Biochemist: The target is a GntR-family DNA-binding transcriptional regulator from Actinomycetes.

Target sequence: MEALRRLDADGLVVIVPQVGCRVATYDACDISNFFAVFAAFEGGIAGVPAARRTEQDLQRLQEVHERIGSICVEPDEVRRGHGYRLLNREFHGVIHGMARSIIEEISLRMWDLSDFLISTAGPSRPLGSALERRHADHQSIYEALVSGDGAAARARMEEHVLDNVSLIRGDLSA

Starting minibinder: MSHRRERVLRIYFPEELLEDPLELLIHAHDRAREELGVPYVREIFIRLLEDDRGRPYLEVTVEYD

The predicted pose of the binder on its target:
Amino acid sequence: MEALRRLDADGLVVIVPQVGCRVATYDACDISNFFAVFAAFEGGIAGVPAARRTEQDLQRLQEVHERIGSICVEPDEVRRGHGYRLLNREFHGVIHGMARSIIEEISLRMWDLSDFLISTAGPSRPLGSALERRHADHQSIYEALVSGDGAAARARMEEHVLDNVSLIRGDLSA
Amino acid sequence: MSHRRERVLRIYFPEELLEDPLELLIHAHDRAREELGVPYVREIFIRLLEDDRGRPYLEVTVEYD
């Protein structure tokens, strides 16, 4: 029950006393609006580290990226999805650390909502066919950070997050 | 025209998901669509219960087309 209260606070479920919990639903406009704001938010964070990233930060990010690559070929669909979600959090968490972001926990909640929407509002198995593209996006973001190009890091992260709307819809329709 | 159907499912899950409520939610949603053979559902209610051997499962009430 405590776990469900956390999901309720995050807007993923609605607790119905004495009955259980209802899984939240959002319409296409709500989803598009969320991702527009979320993309700007994560893009802004990704653009901050350019002058301050260290070799240790970049090595950590590379290590997480490689683990994501390994989980993308995991044959068990449940393990693949779960592992990817956790590693994706870690990847973006490293970027928040590089940016010295005091809002990482807010970001983690937004990633939870993102993954929830991708899984529940989109077509069957949306991540299965998209994992290679998402991994390539992570590589592109990593490369911008290696080169210290804050503007590229921002733009690539924005595009990466916005692509989730296309993934949910197959074709964007608002 | 769409029509409404409702089912109650018992969904077992890998024990590691007990510590990850979001993944439990995703798992329940995925399994419900798979078991019912539908691409989308209208509404899902979830309860975490135990069977008579103490094994946890999700009781999932699904409304769908």

All structures and effects on binding here are a prediction model's presumably reasonable guesses, not measurements.

The first candidate carries L22I, I26F and F45M. In the binder's helix, L22 touches target R85, D112 and F116, and I26 touches target S119. On its second strand, F45 meets target V19 and R22. Is this a predicted improvement in binding?

Structural biologist: No, a regression. I22 trades target F116 for L7 and L12, F26 adds target D115 and F116, and M45 adds target G20 and C21. But binder L25 loses target V23 and F116, so the new contacts may come at the expense of central hydrophobic packing.

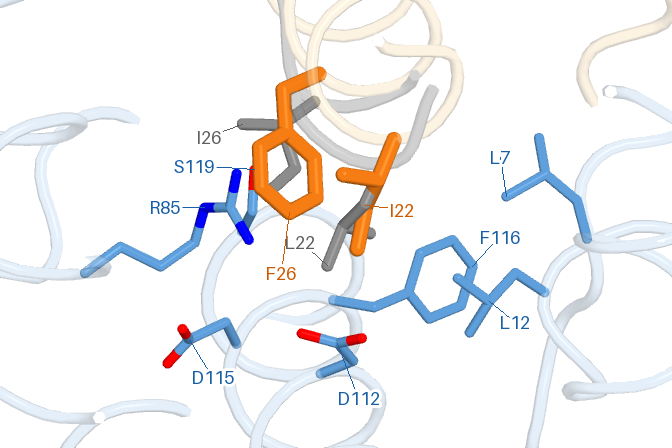
L22I and I26F near target L7, D112 and F116, with old side chains gray, new ones orange and target residues blue. The close-ups each come from a single predicted structure, whose polar contacts are dashed; only those that persist from model to model count as bonds in the text.

Biochemist: Next are I26V, R33L and Y40L. Binder R33 hydrogen-bonds to the target backbone at S119 and G122, while loop residue Y40 grazes target A121 to P123. Is predicted binding less or more avid?

Structural biologist: Equally avid in the prediction, so the starting design stays. V26 still meets target S119, while L33 and L40 make no lasting contact. The arginine's hydrogen bonds seem dispensable at this stage.

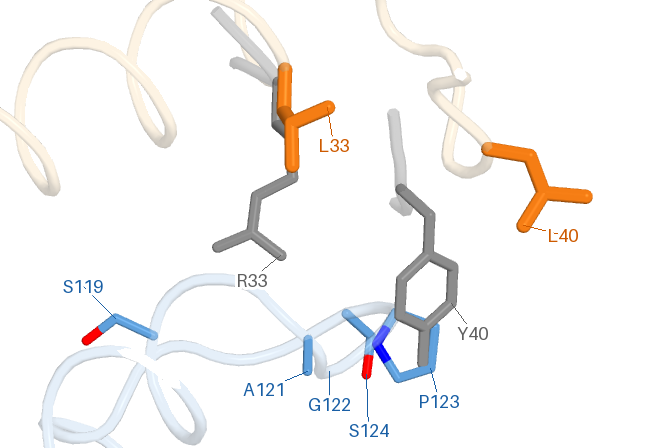
R33L and Y40L beside target S119, G122 and P123.

Biochemist: What is your verdict on I26M with I44G? Binder I26 touches target S119, and I44, on the second strand, meets target V23 through both side chain and backbone.

Structural biologist: A predicted hindrance. M26 adds target D115. G44 keeps the backbone hydrogen bond, but both it and binder L25 lose their packing against target V23. Glycine's flexibility may loosen the strand.

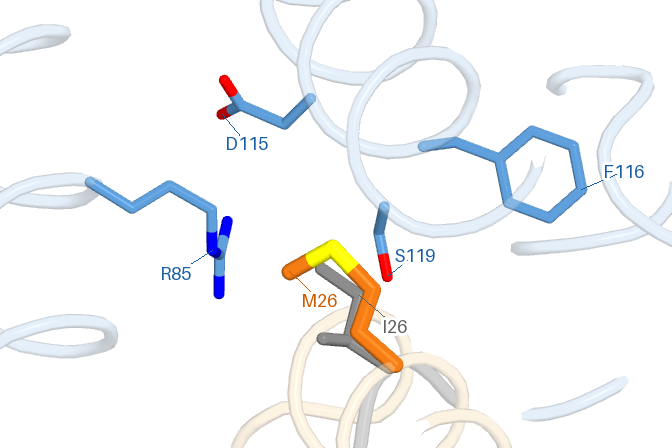
I26M among target R85, D115, F116 and S119.

Biochemist: Are R33K and I44S expected to let the binder engage more strongly? They replace the arginine bonded to target S119 and G122 and the isoleucine against target V23.

Structural biologist: No, about as strongly, by prediction. K33 loses those bonds and sits near the like-charged target R125. S44 keeps only the backbone bond to target V23, which suggests that a large side chain is optional there.

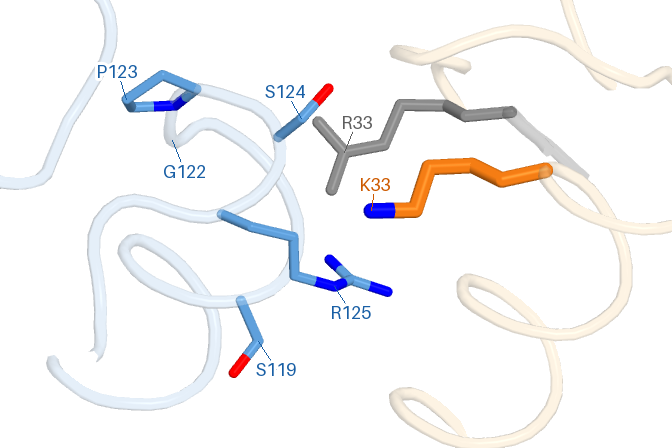
R33K near target S119, G122 and R125.

Biochemist: Take I26E, H29Q and I44E, where the old residues touch target S119, T120 and V23, respectively. Would predicted binding be weaker or stronger?

Structural biologist: Weaker, the prediction says. E26 gains a hydrogen bond to target S119 and a salt bridge to R125, and Q29 bonds to the target backbone at S119. Yet E44 no longer rests against target V23, and binder L25 loses target V13 and V23. The polar gains probably cannot repay the lost hydrophobic contact.

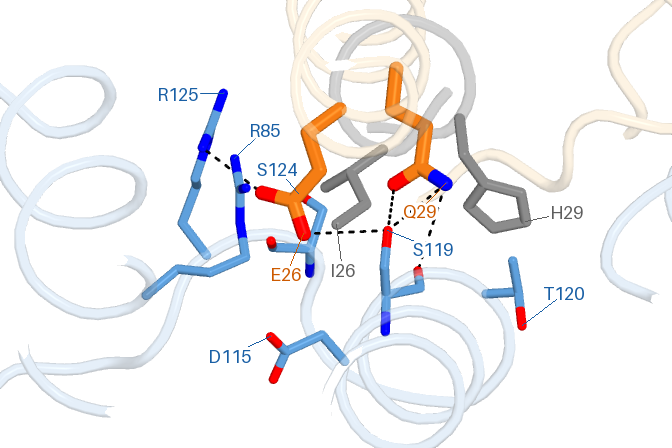
I26E and H29Q with target S119, T120 and R125.

Biochemist: Now P21F, E23T and I44V. Binder P21 touches target A3 and L7, E23 touches target H82 and pairs with R85, and I44 meets target V23. Is that an improvement?

Structural biologist: No, predicted binding is neither better nor worse. F21 contacts target A3 and L4, T23 hydrogen-bonds to target R85, and V44 preserves both interactions with target V23. Each plausibly does much of its predecessor's job.

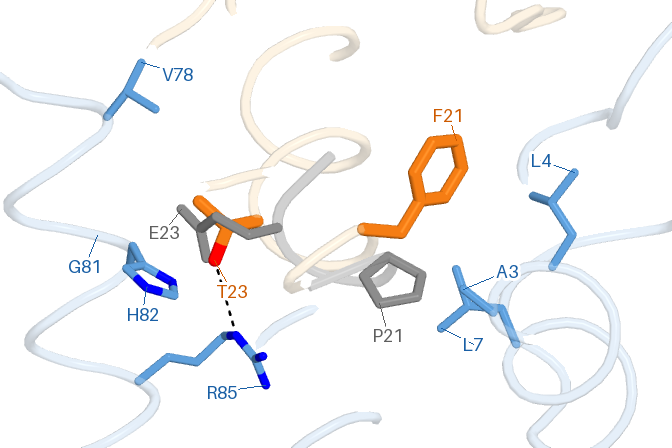
E23T and P21F near target A3, L4, H82 and R85.

Biochemist: I26Q changes the contact with target S119, and E43T replaces a strand glutamate salt-bridged to target R22. Is this candidate predicted to bind less or more avidly?

Structural biologist: Less avidly, in the model. Q26 still reaches target S119, but the salt bridge goes, the binder shifts, and its L25 loses target V13 and V23. The charge pair may help position the strand, though the two mutations cannot be separated.

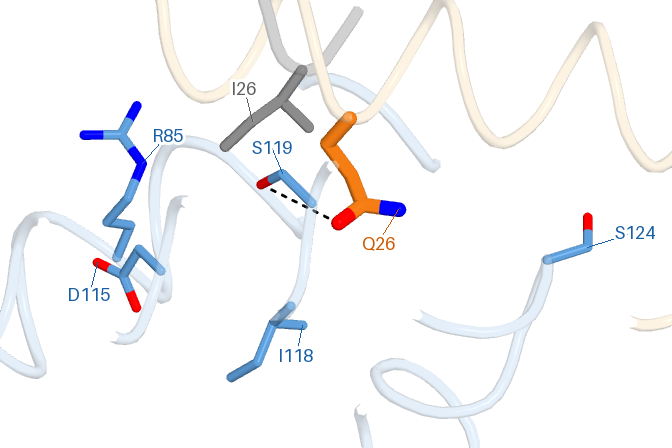
I26Q beside target D115, I118 and S119.

Biochemist: Are E23G, L25I, E43D and I44A a help or a hindrance? The glutamates pair with target R85 and R22, L25 nestles among target L7, V13, V23 and F116, and I44 meets target V23.

Structural biologist: Neither, really, as predicted, so we keep the starting design. G23 gives up its salt bridge, while I25, D43 and A44 retain their partners. With those preserved, losing that bridge appears tolerable.

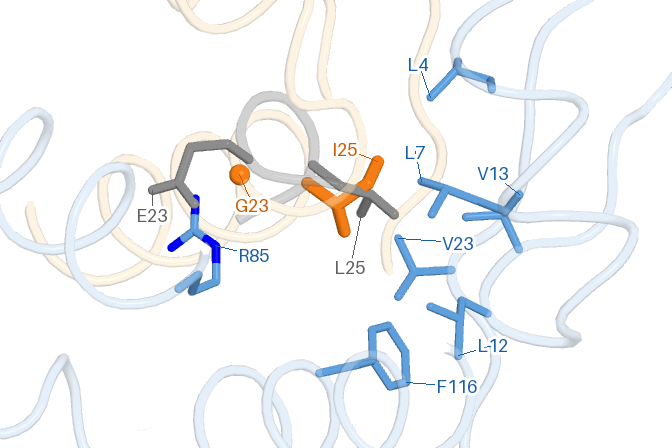
L25I and E23G with target L7, V23, R85 and F116.

Biochemist: Are P21A, L25I, I44S and F45W predicted to make it engage more strongly? Binder P21 touches target A3 and L7, L25 and I44 share target V23, and F45 covers target V19 and R22.

Structural biologist: Yes, more strongly in the prediction, making this the best design so far. W45 spreads across target V16 and V19 through R22. A21 keeps proline's partners, I25 holds target V23 and F116, and S44 keeps its backbone bond. Broader strand coverage may contribute, but four mutations share the result.

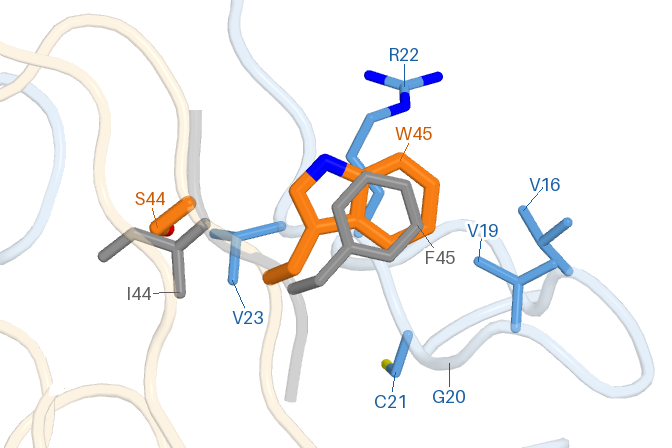
F45W and I44S along target V16 and V19 through V23.

Biochemist: On that background come L17R, E23K and S44P. Binder L17 and E23 touch target H82, E23 also pairs with target R85, and S44 bonds to target V23. Is modelled binding weaker or stronger?

Structural biologist: Much weaker, by prediction, with no reliable placement of the binder to read contacts from. Proline lacks the amide hydrogen used in strand pairing, and the new positive charges could repel target R85.

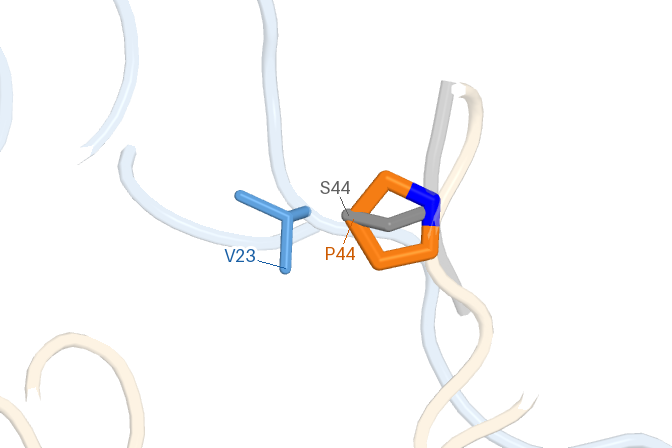
S44P opposite target V23.

Biochemist: Do L17S, D20Y and L22R improve predicted binding? In the binder's loop, L17 rests on target H82 and D20 only brushes it, while helical L22 meets target D112 and F116.

Structural biologist: No, a predicted regression. S17 and Y20 have no stable partners. R22 forms salt bridges with target D10 and D112 but approaches target R109. Binder A21 loses its contacts and I25 loses target V23, so accommodating the charge may unseat the helix.

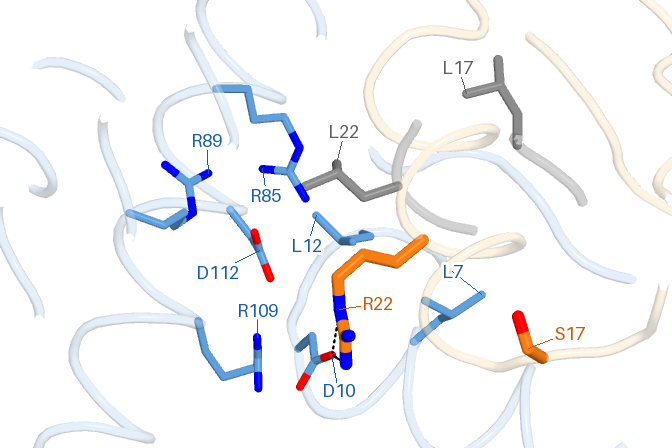
L22R and L17S with target D10, R109 and D112.

Biochemist: Consider V8T, R33K and W45F. Binder V8, on the first strand, has no regular target contact. R33 bonds to target S119 and G122, and W45 covers target V16 and V19 through R22. Is computed binding less or more avid?

Structural biologist: More avid, as modelled, and all three carry forward. K33 bonds to the target backbone at S119, G122 and now P123. F45 keeps tryptophan's coverage, and T8 stays out of contact. Lysine may suit that loop's carbonyls, but it made no such bonds earlier, so context seems to matter and credit is uncertain.

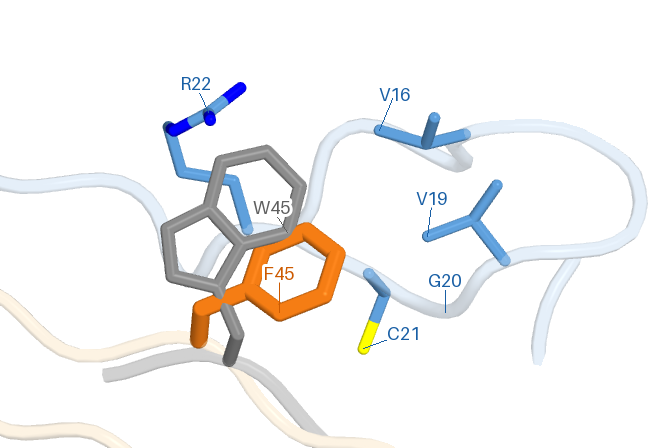
W45F against target V16 and V19 through R22.

Biochemist: Your verdict on E16D, I25A, D30S and F45Y? Binder E16 pairs with target R79, I25 touches target V23 and F116, D30 bonds to target S124 and R125, and F45 covers the target strand.

Structural biologist: A large predicted hindrance. D16, A25 and S30 all disengage, and Y45 keeps only target R22. Shortening three contacting side chains probably removes too much support at once.

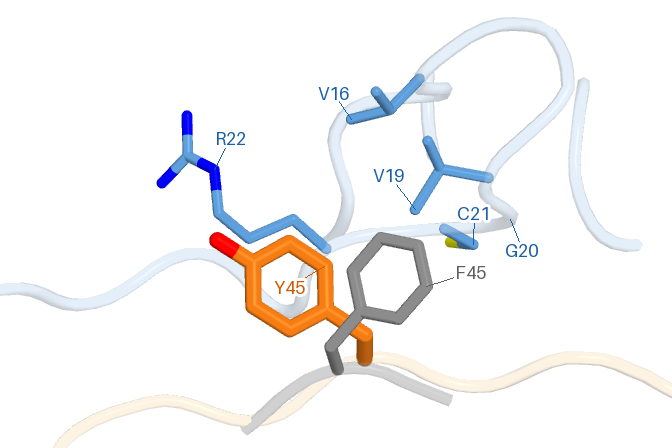
F45Y near target V16, V19 and R22.

Biochemist: Will A21M, I25M, I26H and E34S strengthen predicted engagement? Along the binder's helix, A21 meets target A3 and L7, I25 target V23 and F116, I26 target R85, D115 and S119, and E34 target S124 and R125.

Structural biologist: No, predicted binding is far weaker, and no dependable complex emerges. Larger side chains might crowd the helix face while S34 forfeits a salt bridge, but there are no contacts to confirm that.

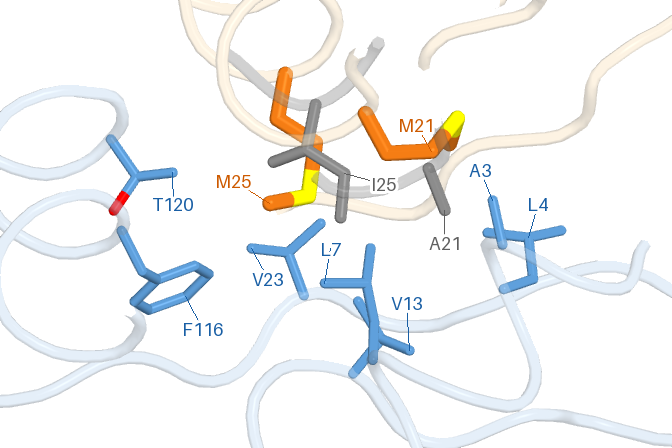
I25M and A21M with target A3, L7, V23 and F116.

Biochemist: Would a candidate with L22A, D30Q and R47Y be predicted to bind more weakly or more strongly? Binder L22 touches target D112 and F116, D30 holds target S124 and R125, and R47 bonds to the target backbone at V19.

Structural biologist: It is expected to bind far more weakly, again without a trustworthy bound structure. My guess is that alanine leaves a hydrophobic gap and glutamine sacrifices the attraction to target R125.

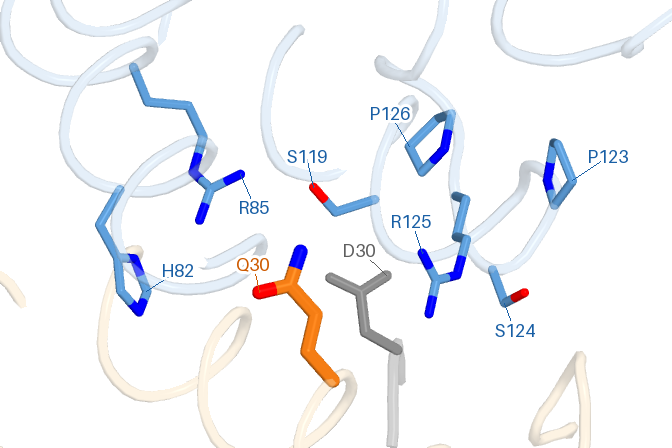
D30Q beside target S124, R125 and P126.

Biochemist: M1S changes the binder's N-terminus and L48F its second strand. Neither old residue touches the target consistently. Is this an improvement?

Structural biologist: Yes, a predicted improvement, and both are kept. F48 reaches target L4 and C21, while S1 makes no contact. The larger ring extending the hydrophobic interface is the likelier explanation, though it is not tested alone.

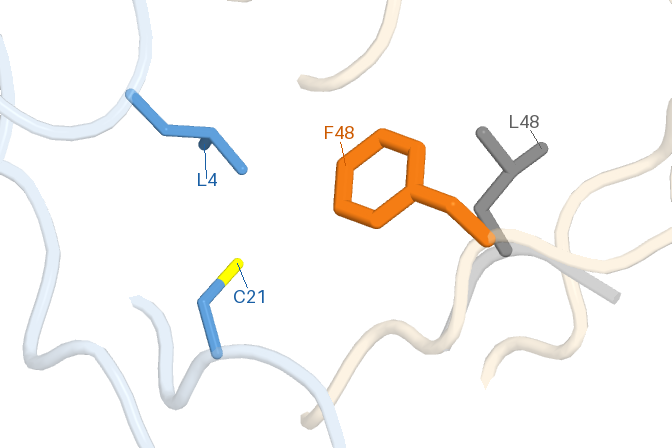
L48F with target L4 and C21.

Biochemist: Next, L22I, E23R and F45K. Binder L22 meets target D112 and F116, E23 pairs with target R85, and F45 covers target V16 and V19 through R22. Is it predicted to be less or more avid than the best design so far?

Structural biologist: Far less avid, as computed. I22 adds target L7 and L12, but R23 loses the salt bridge and lies near target R89, and K45 touches only target R22. Charge repulsion and lost aromatic coverage probably both hurt.

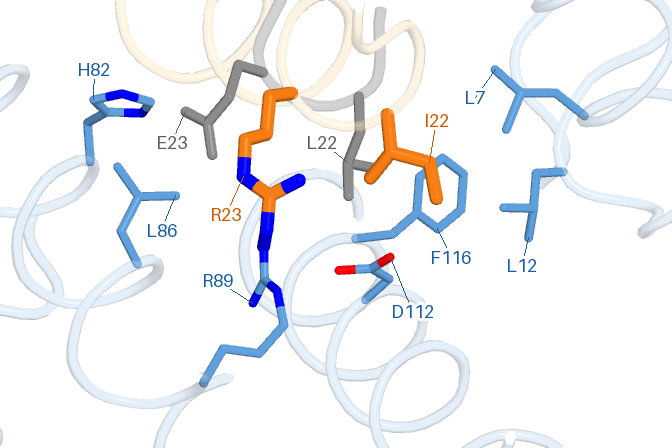
L22I and E23R among target L86, R89, D112 and F116.

Biochemist: Are A21P, I26M and S44A a help or a hindrance? Binder A21 touches target A3 and L7, I26 touches target R85, D115 and S119, and S44 bonds to target V23.

Structural biologist: Neither, by prediction, so they are not kept. P21 retains only target A3, M26 gains target F116 as binder I25 loses it, and A44 leans on target V23. The packing seems merely redistributed.

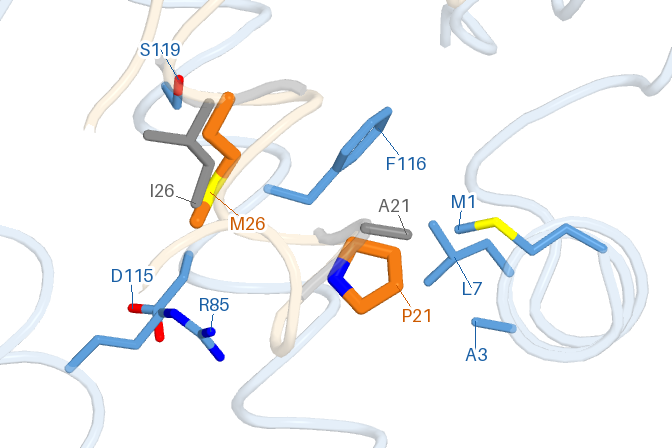
I26M and A21P near target A3, D115, F116 and S119.

Biochemist: Would predicted binding be weaker or stronger with K33R and F48L? Binder K33 bonds to target S119, G122 and P123, and F48 touches target L4 and C21.

Structural biologist: Much weaker, according to the prediction. R33 loses target P123, and L48 reaches neither of the ring's partners. That supports a role for the lysine and phenylalanine without dividing the credit between them.

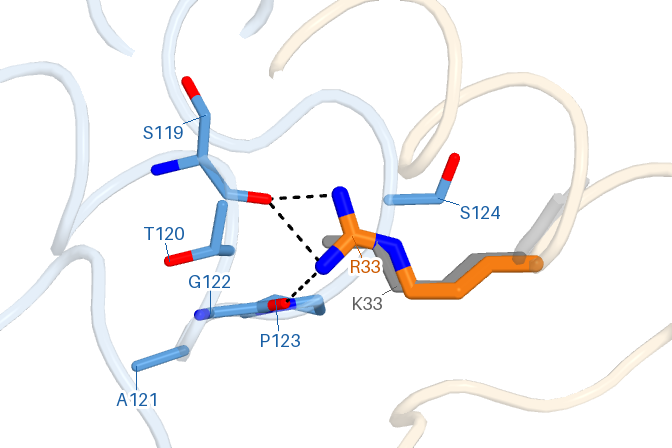
K33R beside target S119, G122, P123 and S124.

Biochemist: Which design is best overall?

Structural biologist: The one carrying M1S, V8T, P21A, L25I, R33K, I44S and L48F. Its complex is confidently modelled, and it is predicted to bind far better than the start.

Final sequence: SSHRRERTLRIYFPEELLEDALELIIHAHDRAKEELGVPYVRESFIRFLEDDRGRPYLEVTVEYD

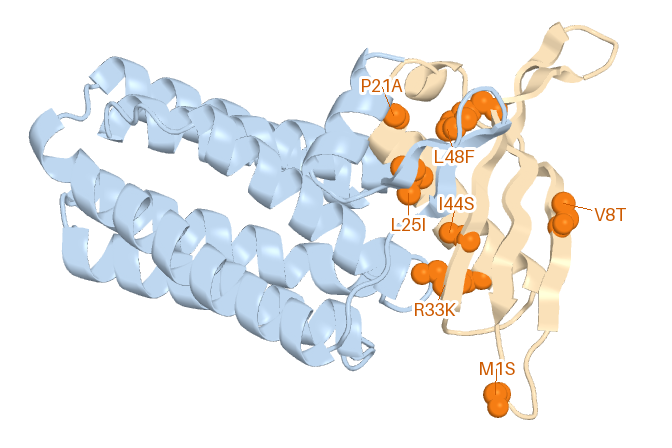
The final complex, with the target pale blue, the binder pale orange and side chains that differ from the start as orange spheres.

Biochemist: So what does this target want from a binder?

Structural biologist: The predictions favor a strand and a helix working together. Binder positions 44 and 46 pair through their backbones with target V23 and C21. Serine or alanine suffices at 44. Phenylalanine or tryptophan at 45 covers the target strand, and phenylalanine at 48 reaches target L4 and C21.

On the binder's helix, they favor alanine or proline at 21 and aliphatic side chains at 22, 25 and 26, around target V23, F116 and S119. Binder K33 meets the target backbone from S119 to P123, and acidic residues at 16, 23, 30 and 34 complement target R79, R85 and R125.

The warnings come from combined mutations, so they are tentative. In the binder, the predictions disfavor proline, glycine or glutamate at 44, positive charge at 22, 23 or 45, alanine at 22 or 25, and polar residues at 26. Extra contacts seldom seem to pay when they pull binder position 25 away from target V23.